The starting design was a 66-residue minibinder modelled against a bacterial thioesterase.

Target sequence: MNISRFCRRLGITVHAATVTKVVLSAPLVLNINHRETVFGGSASAVAILSAWTLLHLRLDATGLPHRLVIQENTMSYDKPITDDLRAVCMFDEETIWARFITILTRKRMARIHVTAILECDGDIVGRFAGSFVALVRQST

Starting binder: DNNDRYLLRLEFIFKVDGKEYTKYAVHEITDEDDQSEIVDQELEKIEEEYGDIELLKVTSKLEYLN

Structure prediction before any mutation:
């Protein structure tokens, strides 16, 4: 995933980025379709990026050289997105994380499931669920 | 490495005038491709065929090819 390209195209602003919570926003003006709502692909990209960022921050803290790939995801759209979009990803299941790290360390590959929501004007407008695969890179 | 290739399998569920439709697309991509742009390109094709839609769900799956 080319994070720098996504951030520029979507106009991403980071409001929170911790190991338990990532909040990103994307402006309507850069992501608007012909009906003056946010494009479905742009909306899913912001949700994916919020989850990827949270996992990346956690994996960086372990010191493991890693690659993250989103293997599959579902984006559900509850309402049209008619203003600036926020993606909120929260993860605080430390037992699940510890098991994920144990498997990743032992097998050099592990899968983890993450969810996020999309908000617009204080309403939930979409829901994201995705399975990421982490791979330990060979050093050198 | 730009050598990695994937199949991106997409499923779109949407409504037109209260009736639900499902459309599928498959793209061969690399890490250099922007999946969100591909999703939006497919949504534009759907809108060309059906007119205004109410998008309900998009599912994406990657299958490694190398």
């Amino acid at each position: 995933m080319n994070i720098s390209r996504f951030c520029r195209r979507l106009g991403i602003t980071v409001h929170a980025a911790t190991v338990t919570k990532v909040v990103l926003s994307a402006p309507l003006v850069l992501n608007i379709n012909h009906r003056e709502t946010v494009f479905g692909g742009s909306a899913s990209a912001v949700a994916i990026l919020s989850a990827w960022t949270l996992l990346h921050l956690r994996l960086d803290a372990t010191g493991l050289p890693h690659r993250l790939v989103i293997q599959e995801n579902t984006m559900s759209y509850d309402k049209p997105i008619t203003d600036d979009l926020r993606a909120v990803c929260m993860f605080d299941e430390e037992t699940i994380w510890a098991r994920f790290i144990t498997i990743l360390t032992r097998k050099r590959m592990a899968r983890i499931h993450v969810t996020a929501i999309l908000e617009c004007d204080g309403d939930i407008v979409g829901r994201f669920a995705g399975s990421f695969v982490a791979l330990v890179r060979q050093s050198t | 490495d730009n050598n990695d290739r994937y199949l991106l399998r997409l499923e779109f569920i949407f409504k037109v005038d209260g009736k639900e439709y499902t459309k599928y697309a498959v793209h061969e991509i690399t890490d250099e491709d922007d999946q969100s742009e591909i999703v939006d390109q497919e949504l534009e094709k759907i809108e060309e065929e059906y007119g205004d839609i109410e998008l309900l769900k998009v599912t994406s799956k990657l299958e490694y090819l190398n």

All structures and outcomes here came from computational prediction, and none was measured in an experiment.

The binder's third strand ran alongside a target strand, with L56, V58, S60 and L62 making backbone hydrogen bonds to target Y77, M75, N73 and Q71, respectively. Its helix laid S36, V39, D40 and L43 over the target's glycine-rich stretch from F39 to S42. Around the edges, salt bridges joined binder D4 to target R67, binder D34 and E37 to target R9, and binder E47 to target R35. Below, residues belong to the binder unless marked as the target's.

## Variant 1: L62Y

L62, on the third strand, held target Q71 through its backbone. Changing it to tyrosine was predicted to strengthen binding, and this variant became the running best. Y62 kept the backbone pairing, lay against target I70, Q71 and E72, and hydrogen-bonded to target N73. Nearby, Y64 gained contact with target V69 and the backbone of target I70, while D40 lost its bond to target S42. The ring probably covered the strand better than leucine, with its hydroxyl adding a polar anchor.

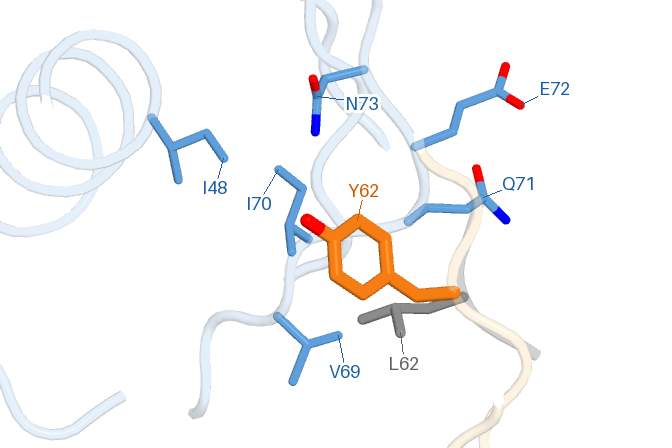
L62Y beside target I48 and V69 to N73, with the old side chain gray, the new one orange and target residues blue. Here and below, any dashes link polar atoms that lie close in one sampled model; the text goes by what most predictions agree on, which may be fewer bonds.

## Variant 2: Y62I

Y62I replaced the ring spanning target I70 to N73 with a short, branched side chain. Introducing it lowered the predicted affinity, so Y62 stayed. Isoleucine touched only target Q71 and could not hydrogen-bond to target N73. Bonds gained from Y6 to target R67 and from D40 to target S42 did not compensate, suggesting that position 62 needed more than hydrophobicity.

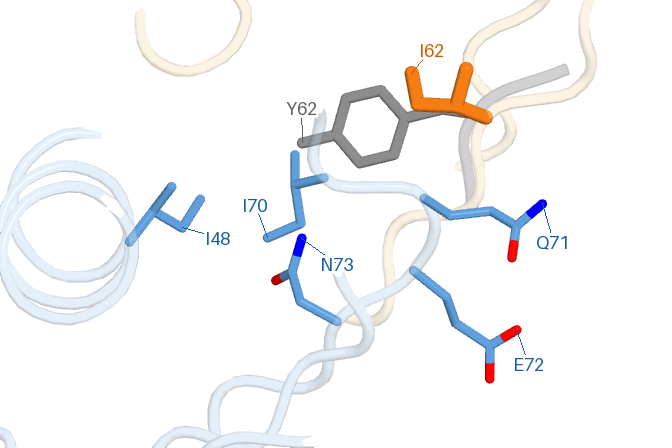
Y62I with target I48 and I70 to N73.

## Variant 3: D31Q

D31Q removed the charge from a loop residue that only grazed target M1. In the modelled complex this was an affinity-neutral change, and it was not kept. Glutamine brushed target M1 and N2, apparently too lightly to matter.

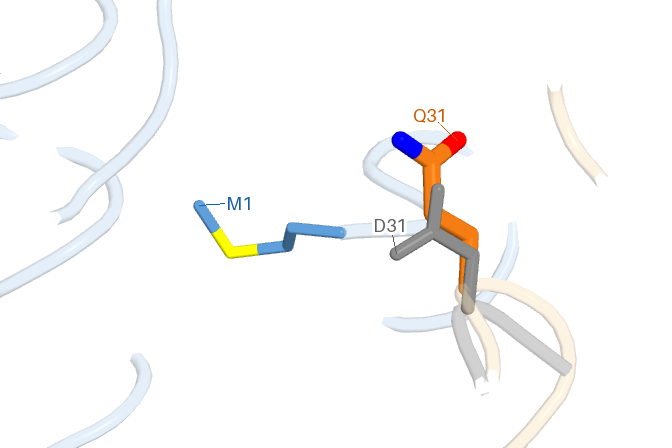
D31Q near target M1.

## Variant 4: L56K

L56K put lysine at a third-strand position whose backbone paired with target Y77. Binding was predicted to stay about the same, and the running best retained leucine. Lysine made the same pairing, which probably explains the tolerance, since a main-chain bond can survive very different side chains.

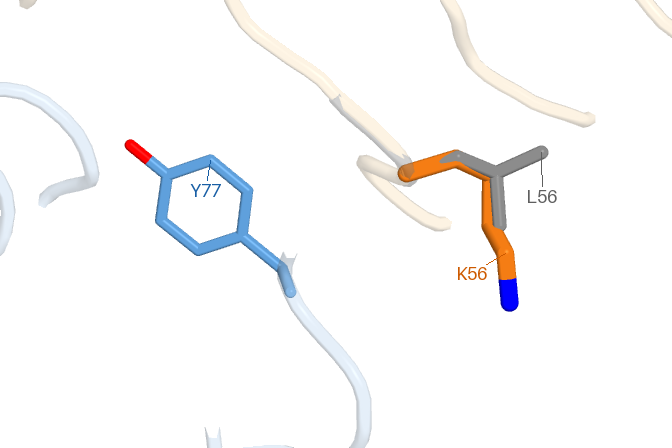
L56K beside target Y77.

## Variant 5: E37K

E37K reversed the charge of a helix residue resting against target R9. Introducing it left the computed affinity about level, and it was not adopted. Lysine made only glancing contact with that arginine. Like charges might have repelled, but both side chains are flexible and could presumably keep apart.

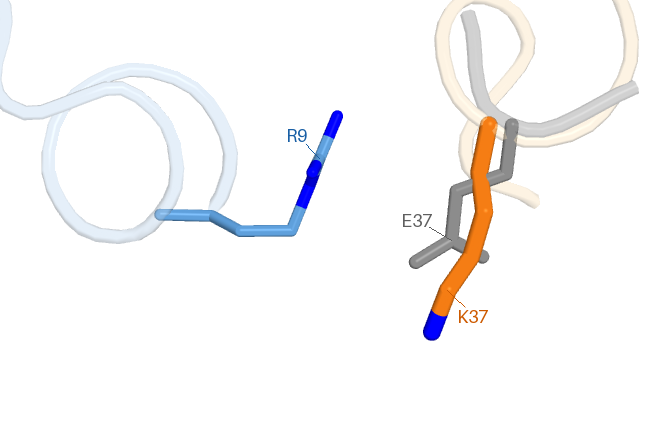
E37K next to target R9.

## Variant 6: E32N, E47R and L55A

Loop residue E32 and helix residue E47 had formed salt bridges with target R5 and R35, respectively, while L55 on the third strand leaned on target Y77. Together, the three edits were affinity-neutral in the prediction and were set aside. All three contacts faded, and L56 settled against target Y77. Those interactions may have been worth little, or the neighbouring leucine may have offset their loss.

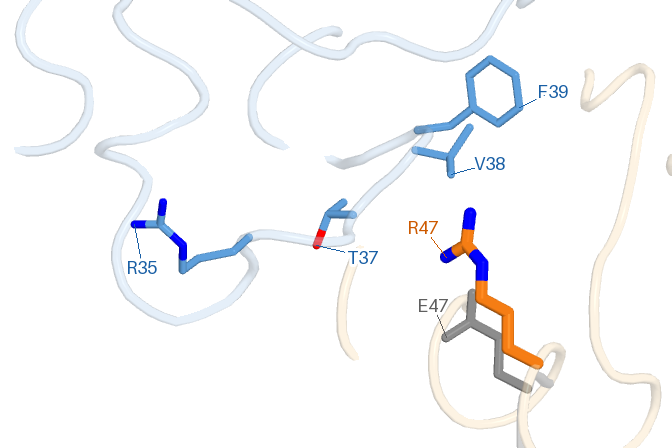
E47R with target R35, T37, V38 and F39.

## Variant 7: D34E, D40Y and T59Q

D34, in a loop, had touched target F6 and formed a salt bridge with target R9. D40, in the helix, had sat on target F39 and G41 and bonded to the latter's backbone, while strand residue T59 hydrogen-bonded to target T74. The edits were predicted to weaken binding greatly and were dropped.

E34 had no lasting contact, and Q59 merely skimmed target N73 and T74. Y40 spread over target F6, F39, G41 and S42 without the backbone bond. S36 and V39 left target G41, and S36 lost its bond to target R9. A bulky ring may have unseated the helix from this close-fitting surface, although no edit was tested alone.

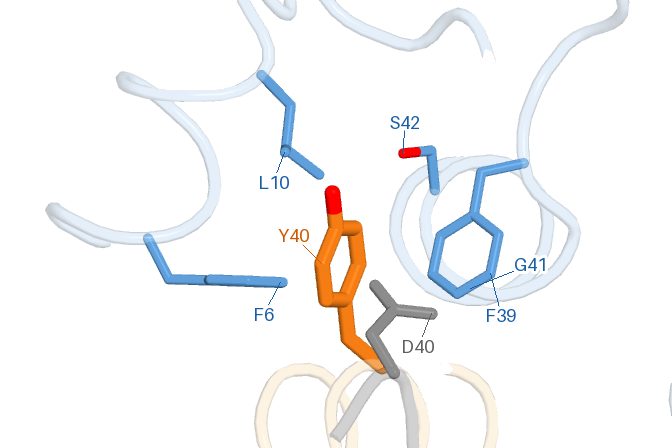
D40Y among target F6, L10, F39, G41 and S42, with the old binder laid onto the new pose.

## Variant 8: E32R

E32R placed a positive charge where the loop had a salt bridge to target R5. Introducing it roughly preserved the predicted affinity, and the running best stood. The arginine found no stable partner, so the bridge looked dispensable, as in variant 6. Exposed charge pairs often contribute little because water competes for them.

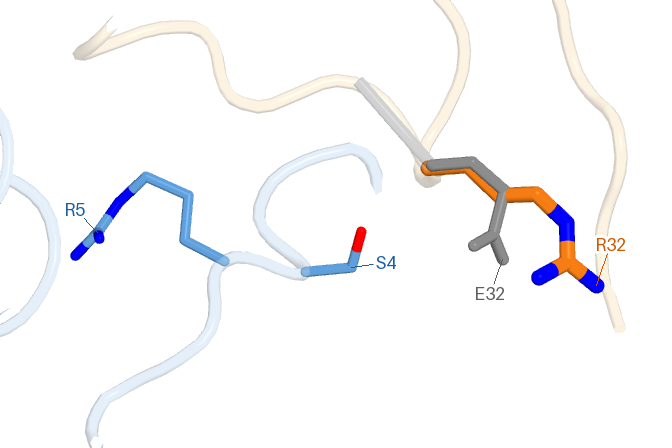
E32R near target S4 and R5.

## Variant 9: K61Y

K61Y put a ring on the third strand where lysine had lain against target E72. For the modelled complex, the change was neutral and was not carried forward. Tyrosine met the same residue and gained no other partner, which may be why it did not repeat the benefit seen next door at position 62.

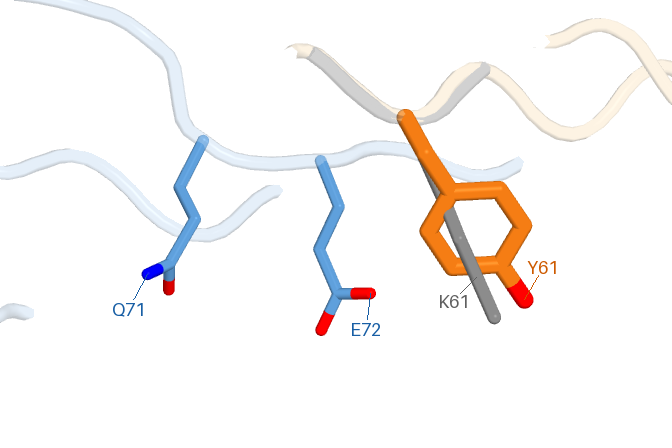
K61Y beside target Q71 and E72.

## Variant 10: E37Y

E37Y swapped the helix glutamate touching target R9 for an aromatic residue. Predicted binding was essentially unchanged, and E37 remained. The tyrosine hardly reached the arginine. Taken with E37K, this suggested that little depended on that contact.

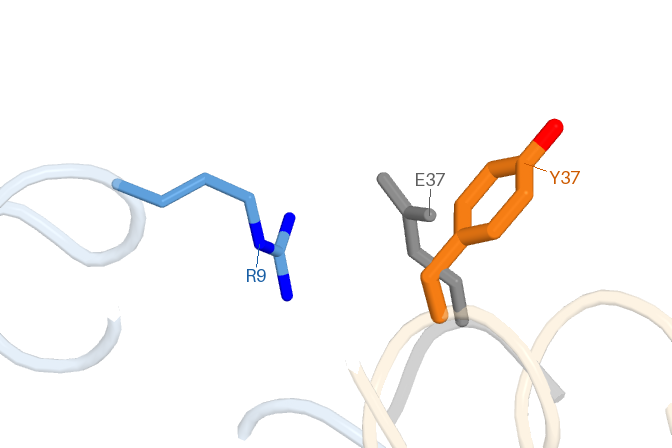
E37Y next to target R9.

## Variant 11: D31F, G51Y and D52K

All three edits fell in loops, where D31 had brushed target M1, G51 had no regular partner and D52 had rested on target R35. Introducing them kept the computed affinity about the same, and none was retained. F31 settled on target M1, Y51 stayed clear of the target, and K52 largely withdrew from target R35. Either these edge contacts mattered little or the gain and loss cancelled.

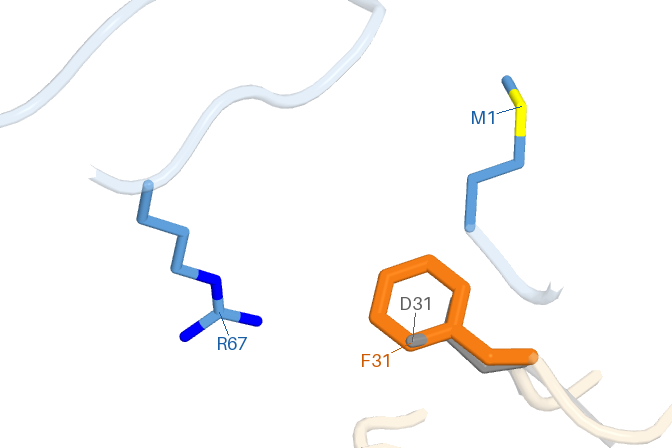
D31F with target M1 and R67.

## Variant 12: D4N, L56K and S60Q

Loop residue D4 had formed a salt bridge with target R67, while L56 and S60 paired through their backbones with target Y77 and N73. In the modelled complex the combination enhanced affinity, and all three edits entered the running best.

N4 held target R67 by a hydrogen bond, and K56 kept its pairing. Q60 also kept its pairing, but now lay against target N73 and made a further hydrogen bond to it. D40 regained its bond to the backbone of target S42. Glutamine's longer reach is a plausible cause, and L56K alone had been neutral, but the effects of S60Q and D4N were not separated.

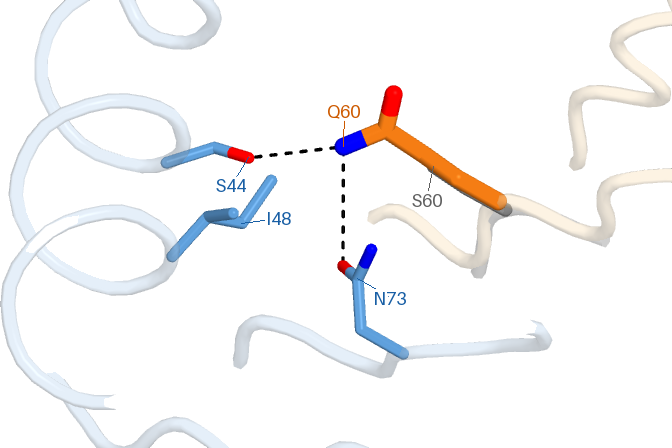
S60Q with target S44, I48 and N73.

## Variant 13: L55W

L55W enlarged the strand residue leaning on target Y77. It was predicted to weaken binding, so leucine stayed. Tryptophan only grazed target Y77 and D78. Although K56 gained contact with target Y77 and T59 with target E72, Q60 lost its added bond to target N73 and D40 its bond to target S42. Since alanine had been tolerated here in variant 6, the likely problem was excess bulk shifting the binder.

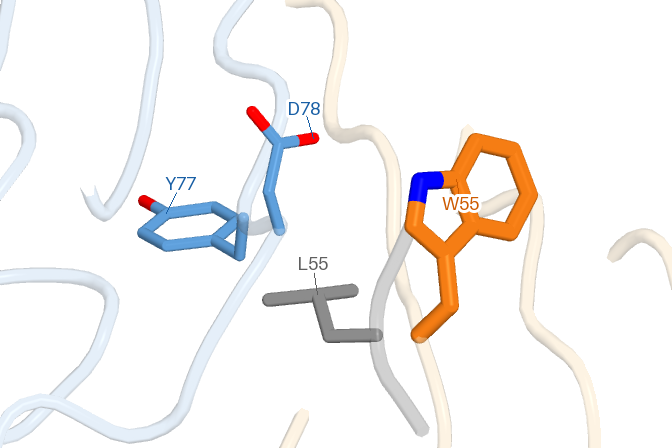
L55W near target Y77 and D78, with the old binder laid onto the new pose.

## Variant 14: K56L, Q60I and Y62L

These edits made three strand positions aliphatic. K56 had paired with target Y77, Q60 and Y62 had both hydrogen-bonded to target N73, and Y62 had covered target I70 to E72. Introducing them sharply lowered the predicted affinity, and they were discarded.

Backbone pairing survived and I60 still touched target N73, but the side-chain bonds to that residue vanished, along with the ring's packing. Y64 released target V69 and I70, while Y6 gained a bond to target R67. Variants 1 and 2 suggest that losing Y62 explained part of the drop, with the share due to Q60I unresolved.

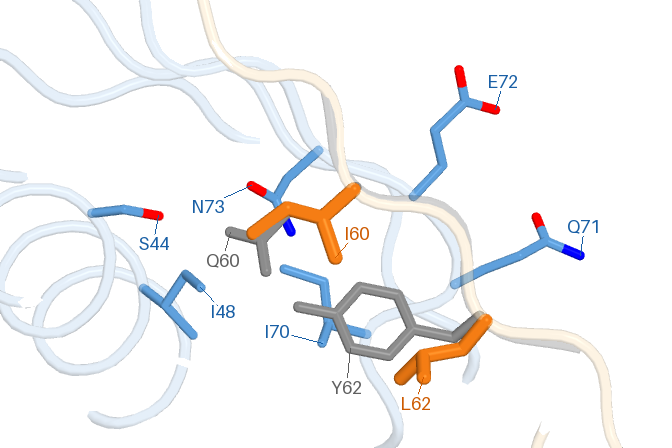
Q60I and Y62L with target S44, I48 and I70 to N73.

## Variant 15: E37D, K57L and V58R

E37 in the helix had touched target R9. On the strand, K57 had touched target T74, and V58 had paired with target M75 while nestling against target Y77. For the modelled complex, this was a strongly affinity-reducing change, and the running best was kept.

D37 scarcely reached target R9, and L57 lay on target T74 and S76. R58 kept the pairing but traded its packing for hydrogen bonds to target S44 and Y77. D40 lost contacts with target G41 and S42, and D52 its salt bridge to target R35, though E47 gained a bond to target H34. A long, charged residue in valine's place may have crowded the interface, but V58R was not tested alone.

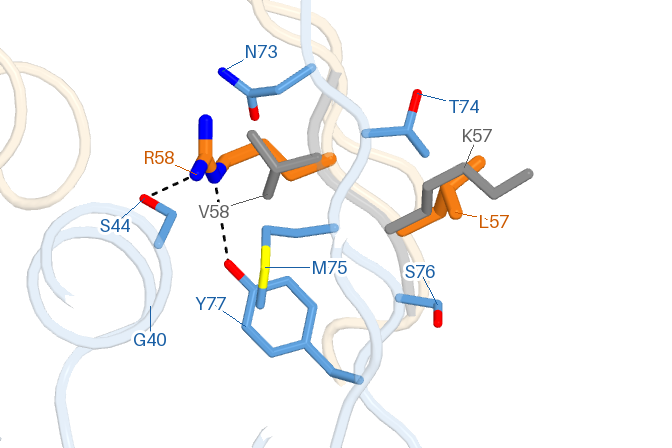
V58R and K57L with target G40, S44 and N73 to Y77.

## Variant 16: E32Q

E32Q neutralized a loop residue that, in this running best, had a backbone hydrogen bond with target R5. Binding was expected to remain about the same, and the edit was left out. Glutamine preserved the bond, which presumably had no need of the charge.

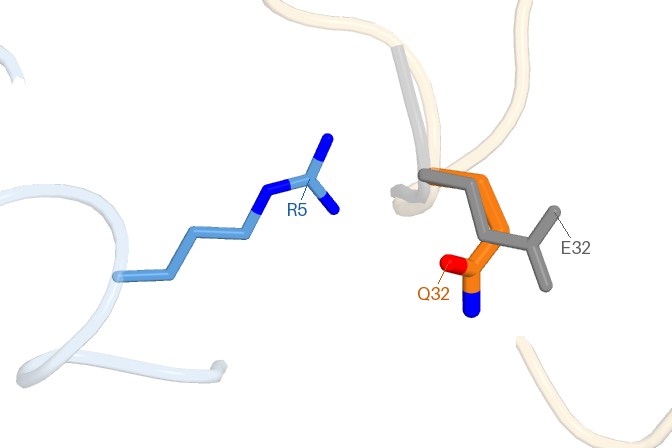
E32Q beside target R5.

## Variant 17: D52T

D52T removed a loop carboxylate that lay against target R35 in a salt bridge. Introducing it made little difference to the predicted affinity, and D52 stayed. Threonine kept only a faint contact, suggesting another peripheral bridge that the binder could spare.

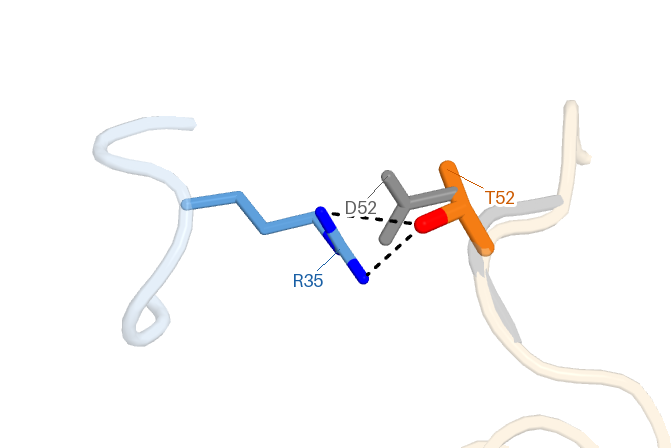
D52T beside target R35.

## Variant 18: N2W, K57F and T59Y

N2, in the N-terminal loop, had lightly brushed target R67 and R137. On the strand, K57 had rested on target T74 and T59 had hydrogen-bonded to it. The three aromatic edits reduced affinity in the computed complex and were not kept.

W2 lay against target R67 and F57 against target T74. Y59 touched target E72 and T74, with its hydrogen bond now going to the former. K61 lost contact with target E72, and D52 lost its bridge to target R35. The rings may have displaced better-fitting interactions, but the contacts did not identify a responsible edit.

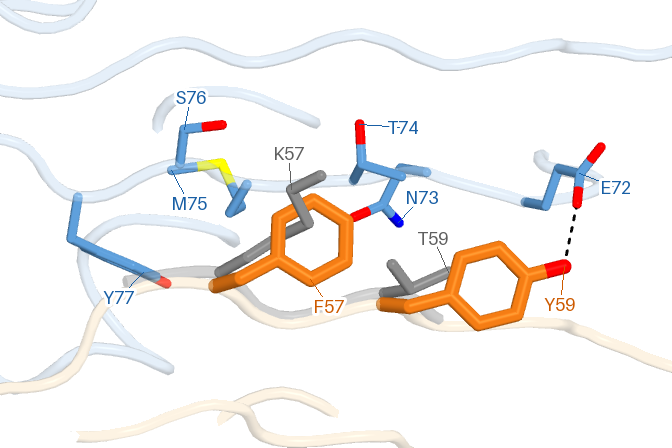
K57F and T59Y along target E72 to Y77.

## The overall best design

Variant 12 was the overall best, carrying D4N, L56K, S60Q and L62Y relative to the start. It was predicted to bind far better than the starting design, and its interface was modelled with confidence.

Final binder: DNNNRYLLRLEFIFKVDGKEYTKYAVHEITDEDDQSEIVDQELEKIEEEYGDIELKKVTQKYEYLN

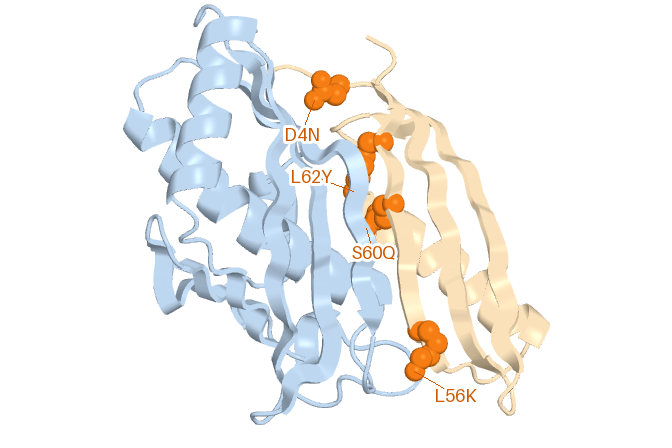
The whole final complex, with the target pale blue, the binder pale orange and side chains that differ from the start as orange spheres.

## What this target wants from a binder

The predictions favored a strand paired with target Q71 to Y77 through binder positions 56, 58, 60 and 62, with side chains adding to that backbone grip. The clearest preference was for tyrosine over leucine or isoleucine at 62, where it covered target I70 to E72 and hydrogen-bonded to target N73. Glutamine at 60 reached the same asparagine, though its apparent benefit came together with D4N and L56K.

The favored designs also kept a compact hydrophobic V58 against target Y77, T59 bonded to target T74, and a small polar D40 on the backbone around target G41, with D34 facing target R9. Evidence for these came only from combined edits. Positions 31, 32, 37, 52, 56 and 61 accepted the single edits tried without predicted gain, and several outer salt bridges appeared dispensable.

The predictions argued against losing Y62 or placing tryptophan at 55. Less certainly, they disfavored arginine at 58, larger residues at 59, and a ring at 40, where the helix sat close against the target's glycines.